The surface covered by the binder lay mainly across the helices of the LuxR-type helix-turn-helix domain of DesR, a transcriptional regulatory protein from Bacillus subtilis. It combined aliphatic side chains with polar and charged ones and took in part of a connecting loop. The binder was a helical miniprotein of 90 residues.

Target sequence: LYSEANPLTDREKEVLELVADGKNTKEIAQELSIKSGTVRNYISMILEKLEVKNRIEAITRSKEKG

Starting binder sequence: SPPITPAEQREVARRYAAMKALLRRVIRELEGKISPLDMAILKILLEIVQSYEADMAKEKDPREKRELAEEFLIREERALAFIEKVVRAQ

Predicted complex (target, then binder):
Amino acid sequence: LYSEANPLTDREKEVLELVADGKNTKEIAQELSIKSGTVRNYISMILEKLEVKNRIEAITRSKEKG
Amino acid sequence: SPPITPAEQREVARRYAAMKALLRRVIRELEGKISPLDMAILKILLEIVQSYEADMAKEKDPREKRELAEEFLIREERALAFIEKVVRAQ
Repeated sequence: LYSEANPLTDREKEVLELVADGKNTKEIAQELSIKSGTVRNYISMILEKLEVKNRIEAITRSKEKG
Repeated sequence: SPPITPAEQREVARRYAAMKALLRRVIRELEGKISPLDMAILKILLEIVQSYEADMAKEKDPREKRELAEEFLIREERALAFIEKVVRAQ
């Protein structure tokens, strides 16, 4: 799941779904008709957004545990 | 952007090697122990490091080399954060 404060775009979701299906970067690029360098950009952004989600969840756990 | 220096180029090459070694080790050690999605992401990250290494080897313009190196450093930081998360979950 991604952070509600910084949600994945529709294209980022498509990329993530293809990763989950076991596709490599060349296969993703071919399926979406984009360059491999663009796939690298999407993966980088997905990881950044997932990192934000993890930090928000850690803060929420800390407040609940109080 | 300023041209990459030889020292900077050697440092980036060391980072490619270190990141590849780390990812190969983590993939090997965590096979069957983490979600299929996380494992697929780790394997994609290894491919991405290899692609930066190949792009750097092909690039002839030292200013473009610096841009590749700077892009890699940003993505390296994000990759390390993901690896740490996955490893700590074990």

All structures and binding outcomes described here were estimated by computation, and none was measured. Each mutant was made from the best design so far and compared with it, beginning with the starting design, which could not be placed reliably on the target.

The first replacement was Arg78→Tyr in the binder's third helix, where no contacts could be assigned to the arginine. Predicted affinity remained as poor as before. Exchanging a positive charge for an aromatic ring left the binding mode unresolved, and the starting design was retained.

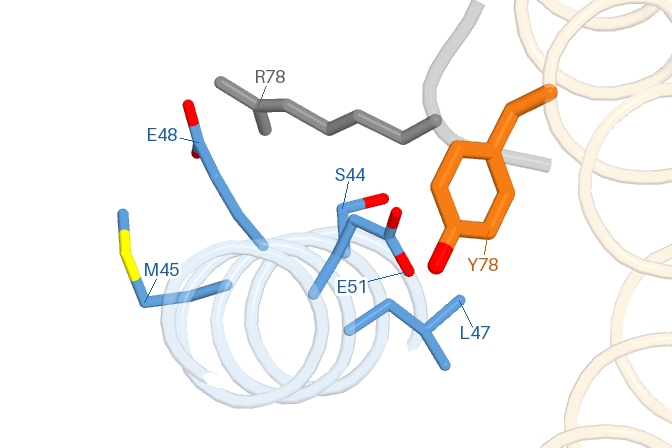
Binder Arg78→Tyr, with the old side chain in gray, the new one in orange, and target Ser44, Met45, Leu47, Glu48 and Glu51 in blue. Throughout, dashed lines are the polar contacts of just the one model drawn; the discussion ignores those that don't recur across predictions.

Asp55→Glu lengthened an acidic side chain in the binder's second helix, again one without a defined partner. The mutant was expected to be an equally poor binder. The extra methylene group brought no dependable placement, and the aspartate stayed.

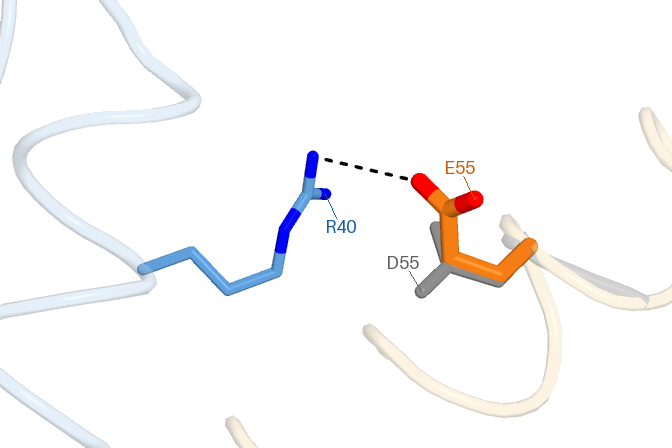
Binder Asp55→Glu near target Arg40, with the earlier binder superimposed on the mutant.

Phe82→Val put a small branched side chain in place of a ring on the binder's third helix, whose contacts were likewise unknown. Predicted affinity was no different. The model of the complex remained uncertain, and the replacement was dropped.

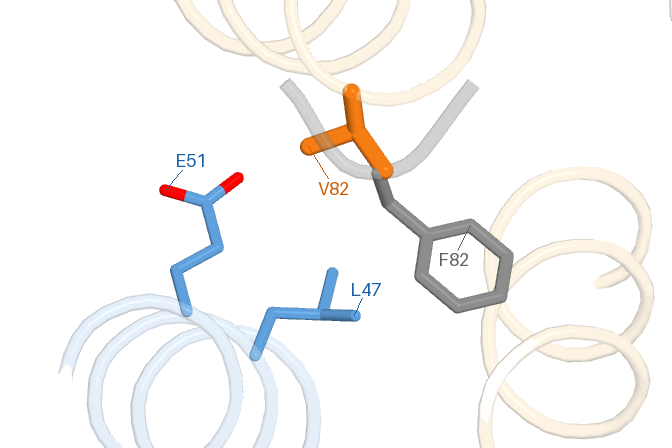
Binder Phe82→Val beside target Leu47 and Glu51.

In the binder's second helix, Leu37→Tyr exchanged a leucine with no assignable contacts for a larger, more polar residue. Binding was predicted to be just as weak. No trustworthy contacts emerged for the tyrosine either, so leucine was kept.

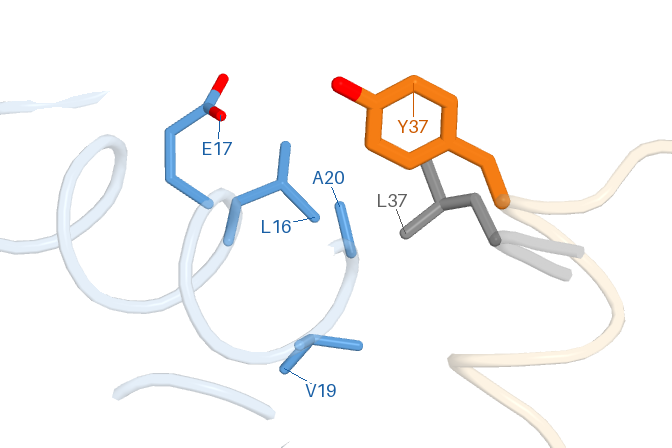
Binder Leu37→Tyr with target Leu16, Glu17, Val19 and Ala20.

Asp55→Tyr returned to the binder's unplaced aspartate, this time removing the charge and adding bulk. It left predicted affinity at the same low level. Like glutamate, tyrosine gave no convincing arrangement of the two proteins and was not adopted.

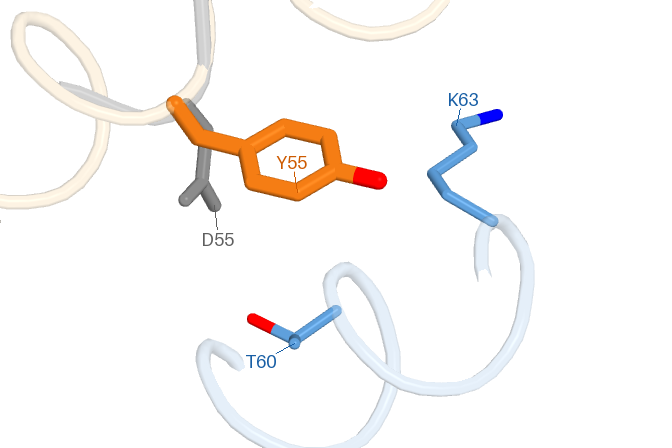
Binder Asp55→Tyr near target Thr60 and Lys63, with the earlier binder superimposed on the mutant.

Ile48→Ala cut a hydrophobic side chain of the binder's second helix, with no established partners, down to a methyl group. This mutant was expected to bind as poorly as the starting design. Its position on DesR was still undetermined, and it was set aside.

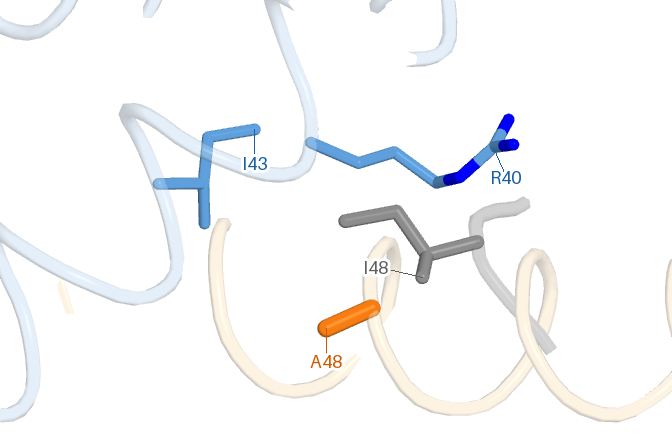
Binder Ile48→Ala with target Arg40 and Ile43.

Ile48→Val shortened the same binder residue, its contacts still unknown, by a single carbon. Predicted affinity did not move, and isoleucine was retained. With neither complex modelled reliably, the comparison said little about what size of side chain the position preferred.

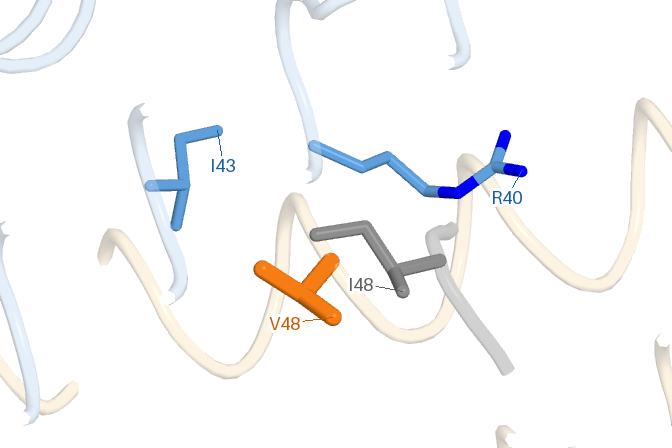
Binder Ile48→Val with target Arg40 and Ile43.

Glu47→Asp took one methylene group from an acidic residue of the binder's second helix, for which no partner could be identified. Predicted affinity increased greatly, and the mutant became the best design so far. The binder now had a well-defined position, in which Asp47 lay against target Asn24 and Thr25 and hydrogen-bonded to both the backbone and the side chain of Thr25. That threonine stood at the beginning of a target helix, where backbone amides are typically free to donate hydrogen bonds and a nearby negative charge is favorable. Since glutamate carries the same charge, the gain probably came from geometry, with the shorter, less flexible aspartate holding its carboxylate at a suitable distance.

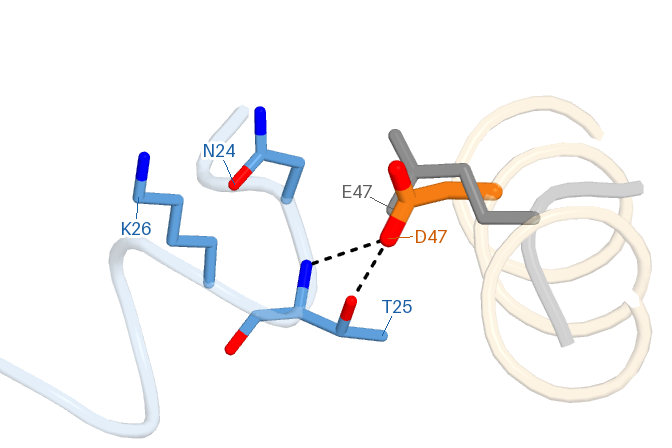
Binder Glu47→Asp beside target Asn24, Thr25 and Lys26.

With Asp47 carried forward, Leu37→Phe enlarged a second-helix binder residue that rested on target Ala20. The mutant was expected to be a weaker binder and was discarded. The phenylalanine contacted target Leu16 and Leu50 instead of Ala20. These partners were also hydrophobic, which suggested a problem of shape: the rigid ring may have fitted this part of the surface less well than leucine.

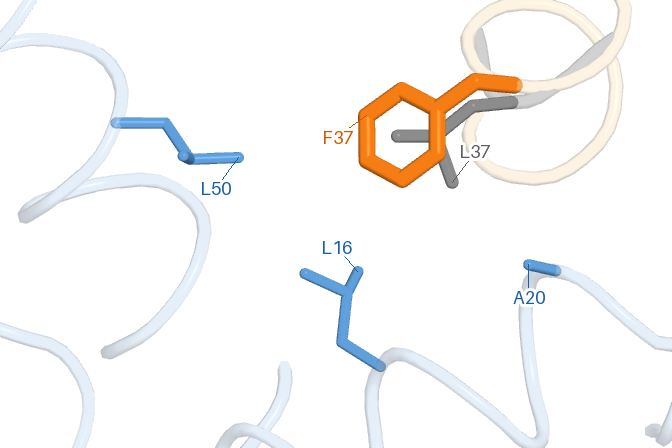
Binder Leu37→Phe among target Leu16, Ala20 and Leu50.

Glu8→Asp shortened a side chain in the binder's first helix that had no persistent contact with DesR. Predicted affinity was essentially unchanged, and glutamate stayed. The aspartate also remained out of the interface. Elsewhere, binder Leu37 gained contacts with target Arg55 and Ile59, and binder Phe82 with target Arg55, without evident benefit.

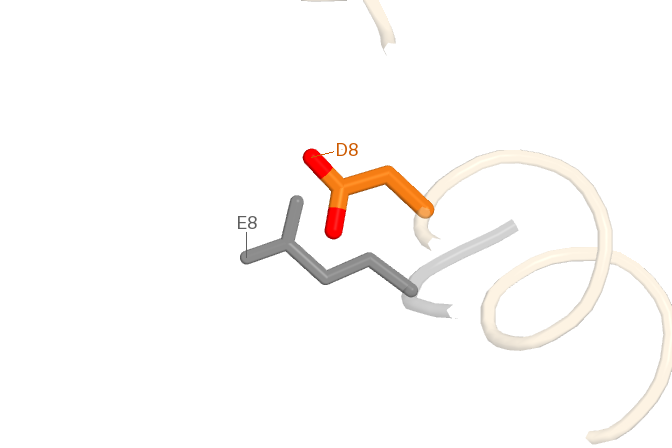
Binder Glu8→Asp, with no target residue near enough to be drawn.

Ile44→Arg introduced a long, charged side chain into the binder's second helix, where isoleucine had nestled against target Val19, Asn24 and Thr25. Predicted affinity decreased sharply, and the replacement was rejected. The binder could no longer be positioned with confidence, so no contacts could be read for arginine. A likely cause was the cost of burying a charge against a partly nonpolar patch.

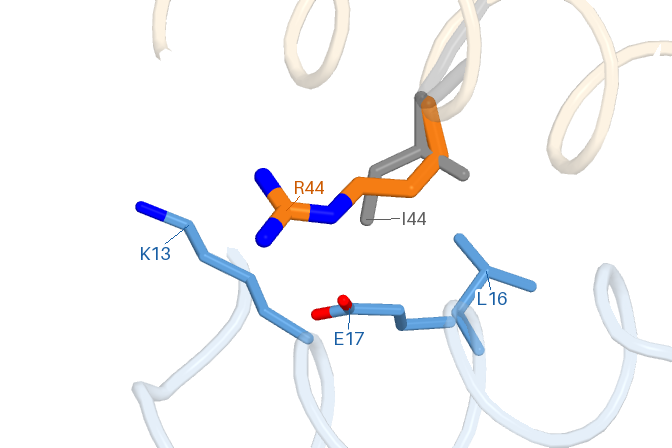
Binder Ile44→Arg near target Lys13, Leu16 and Glu17, with the earlier binder superimposed on the mutant.

Ile44→Trp put a large aromatic residue at the same binder position, in place of the isoleucine touching target Val19, Asn24 and Thr25. A weaker binder was expected, and isoleucine was again retained. The tryptophan reached target Val15, Val19, Ile28, Val39, Ile43 and Ile46 and hydrogen-bonded to Thr25. Around it, binder Leu37 moved from target Ala20 to Leu16, binder Leu45 met target Ile43, and binder Ser51 gained a backbone hydrogen bond with target Arg40. More extensive contact thus did not mean a better fit. The ring was apparently tolerated better than a charge, but its bulk may have pushed the interface into a less favorable arrangement.

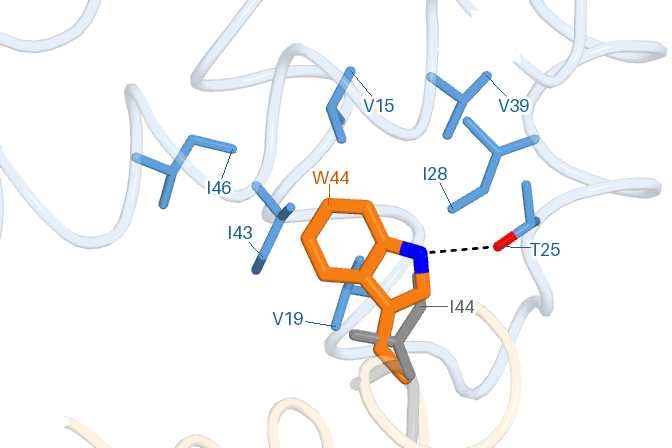
Binder Ile44→Trp with target Val15, Val19, Thr25, Ile28, Val39, Ile43 and Ile46.

Ala40→Asn added an amide to the binder's second helix, where alanine touched target Val19. Predicted affinity stayed about the same, and the replacement was not kept. Asparagine preserved that contact and hydrogen-bonded to the backbone of target Val19 and Ala20. Meanwhile, binder Asp47 lost contact with target Asn24, and binder Arg78 gave up its salt bridge to target Glu48, lying instead against target Glu51 and near the positive charge of target Arg55. These shifts, or the cost of stripping water from the amide, may have offset the new bonds.

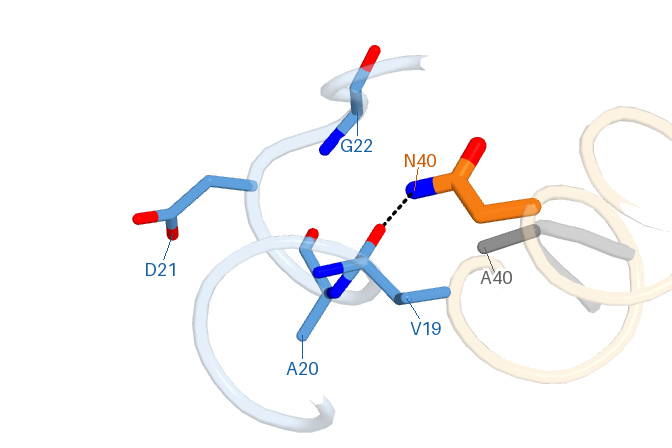
Binder Ala40→Asn beside target Val19, Ala20, Asp21 and Gly22.

Lys85→Arg exchanged one basic residue for another in the binder's third helix, where lysine only grazed target Asn54. Predicted affinity increased slightly, making this the best design so far. The arginine settled against Asn54 and formed a salt bridge with target Glu51. Its longer reach and broad guanidinium group probably allowed a pairing that lysine had not made.

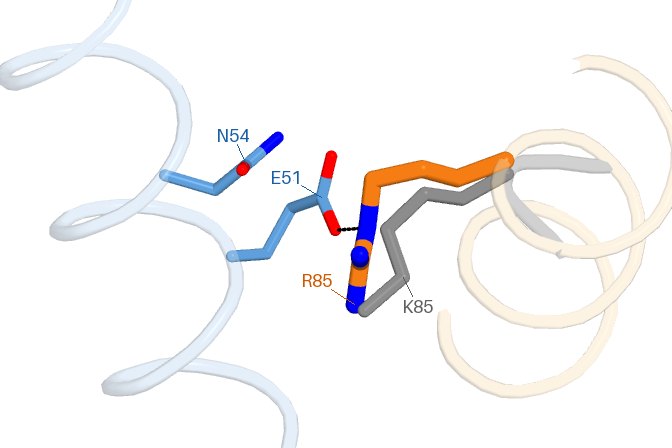
Binder Lys85→Arg with target Glu51 and Asn54.

In the binder now carrying Asp47 and Arg85, Leu45→Ile altered the branching of a second-helix residue that leaned on target Leu47. The mutant was expected to bind about equally well and was not taken forward. Isoleucine met the same target leucine, suggesting that either isomer could supply this hydrophobic contact. Binder Arg75 also traded its hydrogen bond to target Ser44 for contact with target Arg40.

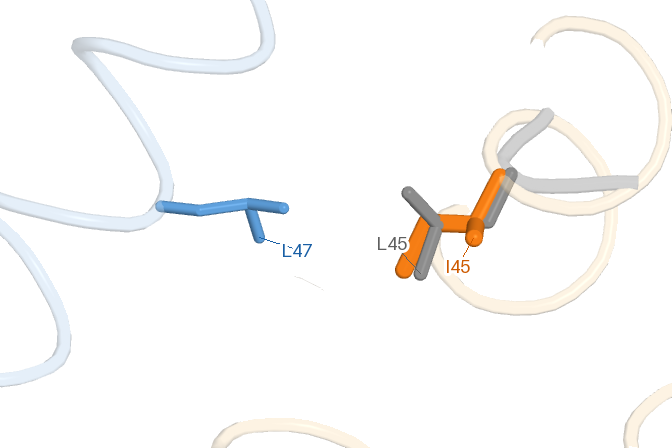
Binder Leu45→Ile beside target Leu47.

Asp47→Asn neutralized the binder residue that touched target Asn24 and hydrogen-bonded to target Thr25. A large decrease in predicted affinity followed, and aspartate was kept. The mutant had no reliable placement on DesR. Asparagine is almost the size of aspartate, but it lacks the charge and replaces one accepting oxygen with a donor group. Taken with the glutamate result, this implied that the site needed both a carboxylate and a short side chain.

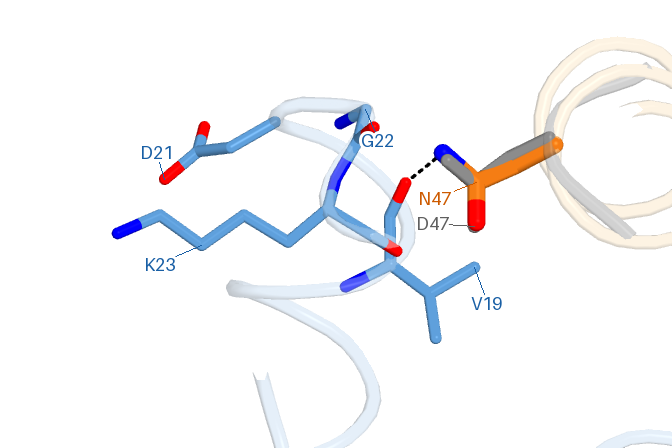
Binder Asp47→Asn near target Val19, Asp21, Gly22 and Lys23, with the earlier binder superimposed on the mutant.

Ala40→Asn was made again, now alongside binder Arg85, with the alanine still resting on target Val19. There was no appreciable change in predicted affinity, and alanine remained. As before, asparagine touched Val19 and bonded to the backbone of target Val19 and Ala20, while binder Asp47 lost contact with target Asn24. Binder Arg75 met target Arg40 and lost its hydrogen bond to target Ser44. The shift of binder Arg78 did not recur, so a simpler reading of both results was that the amide's new bonds roughly repaid those it gave up with water.

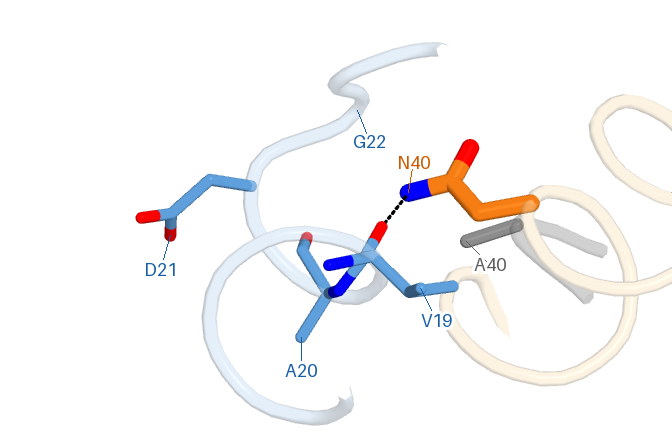
Binder Ala40→Asn with target Val19, Ala20, Asp21 and Gly22.

Arg75→Leu placed a nonpolar residue in the binder's third helix, where arginine had both touched and hydrogen-bonded to target Asn41 and Ser44. The mutant was expected to be a stronger binder and became the best design so far. Leucine kept only a packing contact with Ser44, but binder Arg78 gained contact with target Leu47 and binder Ala81 with target Glu51, while binder Asp47 drew away from target Asn24. The compact leucine may have let the third helix sit closer, and it would cost less to bury than a flexible, charged arginine.

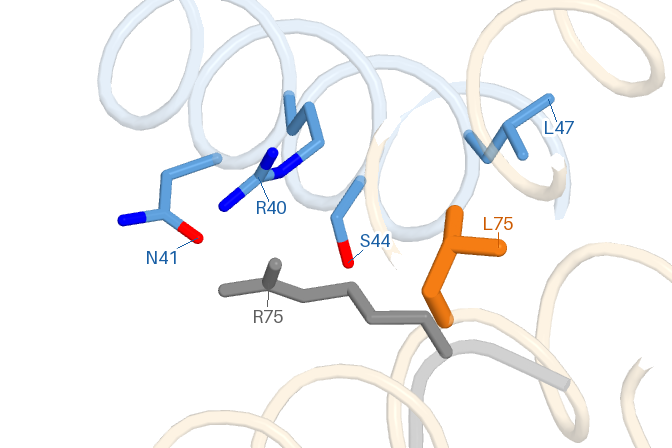
Binder Arg75→Leu with target Arg40, Asn41, Ser44 and Leu47.

With Leu75 carried forward, Ala17→Ser added a hydroxyl group to a residue of the binder's first helix that made no lasting contact with the target. Predicted affinity held roughly steady, and alanine was kept. Serine likewise stayed clear of DesR, and a restored contact between binder Asp47 and target Asn24 made no apparent difference.

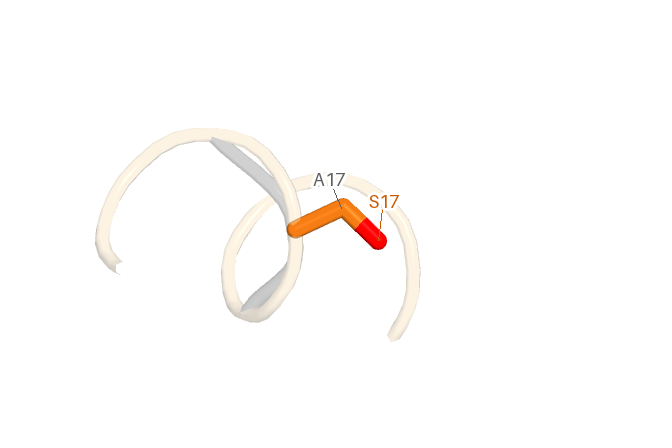
Binder Ala17→Ser, with no target residue near enough to be drawn.

The best design overall combined Glu47→Asp, Arg75→Leu and Lys85→Arg. It was expected to be a far stronger binder than the starting design, and its interface was modelled with confidence.

Final binder sequence: SPPITPAEQREVARRYAAMKALLRRVIRELEGKISPLDMAILKILLDIVQSYEADMAKEKDPREKRELAEEFLILEERALAFIERVVRAQ

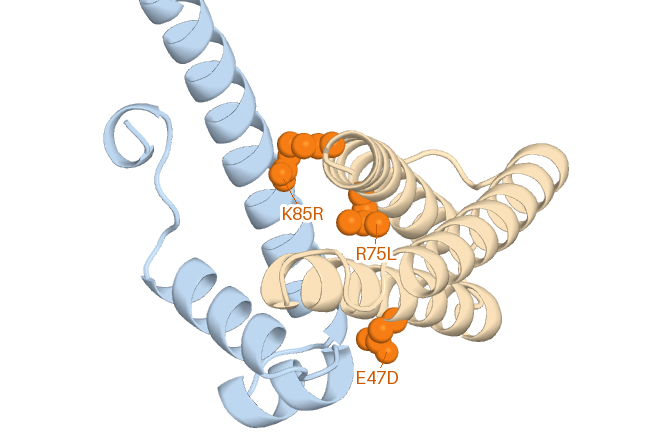
The final complex, with DesR in pale blue, the binder in pale orange, and the side chains that differ from the start as orange spheres.

The predictions favored a binder that engaged DesR through its second and third helices. The clearest preference was for aspartate at binder position 47, bonded to the backbone and side chain of target Thr25; neither the longer glutamate nor the neutral asparagine could stand in for it. Nearby, aliphatic residues of moderate size were favored: binder Ile44 against target Val19, Asn24 and Ile43, binder Leu37 against target Ala20, and leucine or isoleucine at binder position 45 against target Leu47. On the third helix, the predictions preferred leucine to arginine at position 75, opposite target Ser44, and slightly preferred arginine to lysine at position 85, opposite target Glu51.

The rest of the modelled interface centered on two areas. Target Arg40 was held by packing from binder Ile48 and Tyr52, a hydrogen bond from binder Ser51 and a salt bridge from binder Asp55. Further along, binder Arg78 bonded to target Ser44 and Glu48 and joined binder Phe82 in covering target Leu47. These binder positions were either untested or varied only in a design that lacked a defined binding mode, so their preferences remained open. Binder position 40 accepted alanine or asparagine, and small replacements in the first helix mattered little. What the predictions counselled against was aromatic bulk at binder positions 37 and 44 and, above all, a positive charge at 44 or the loss of the short carboxylate at 47.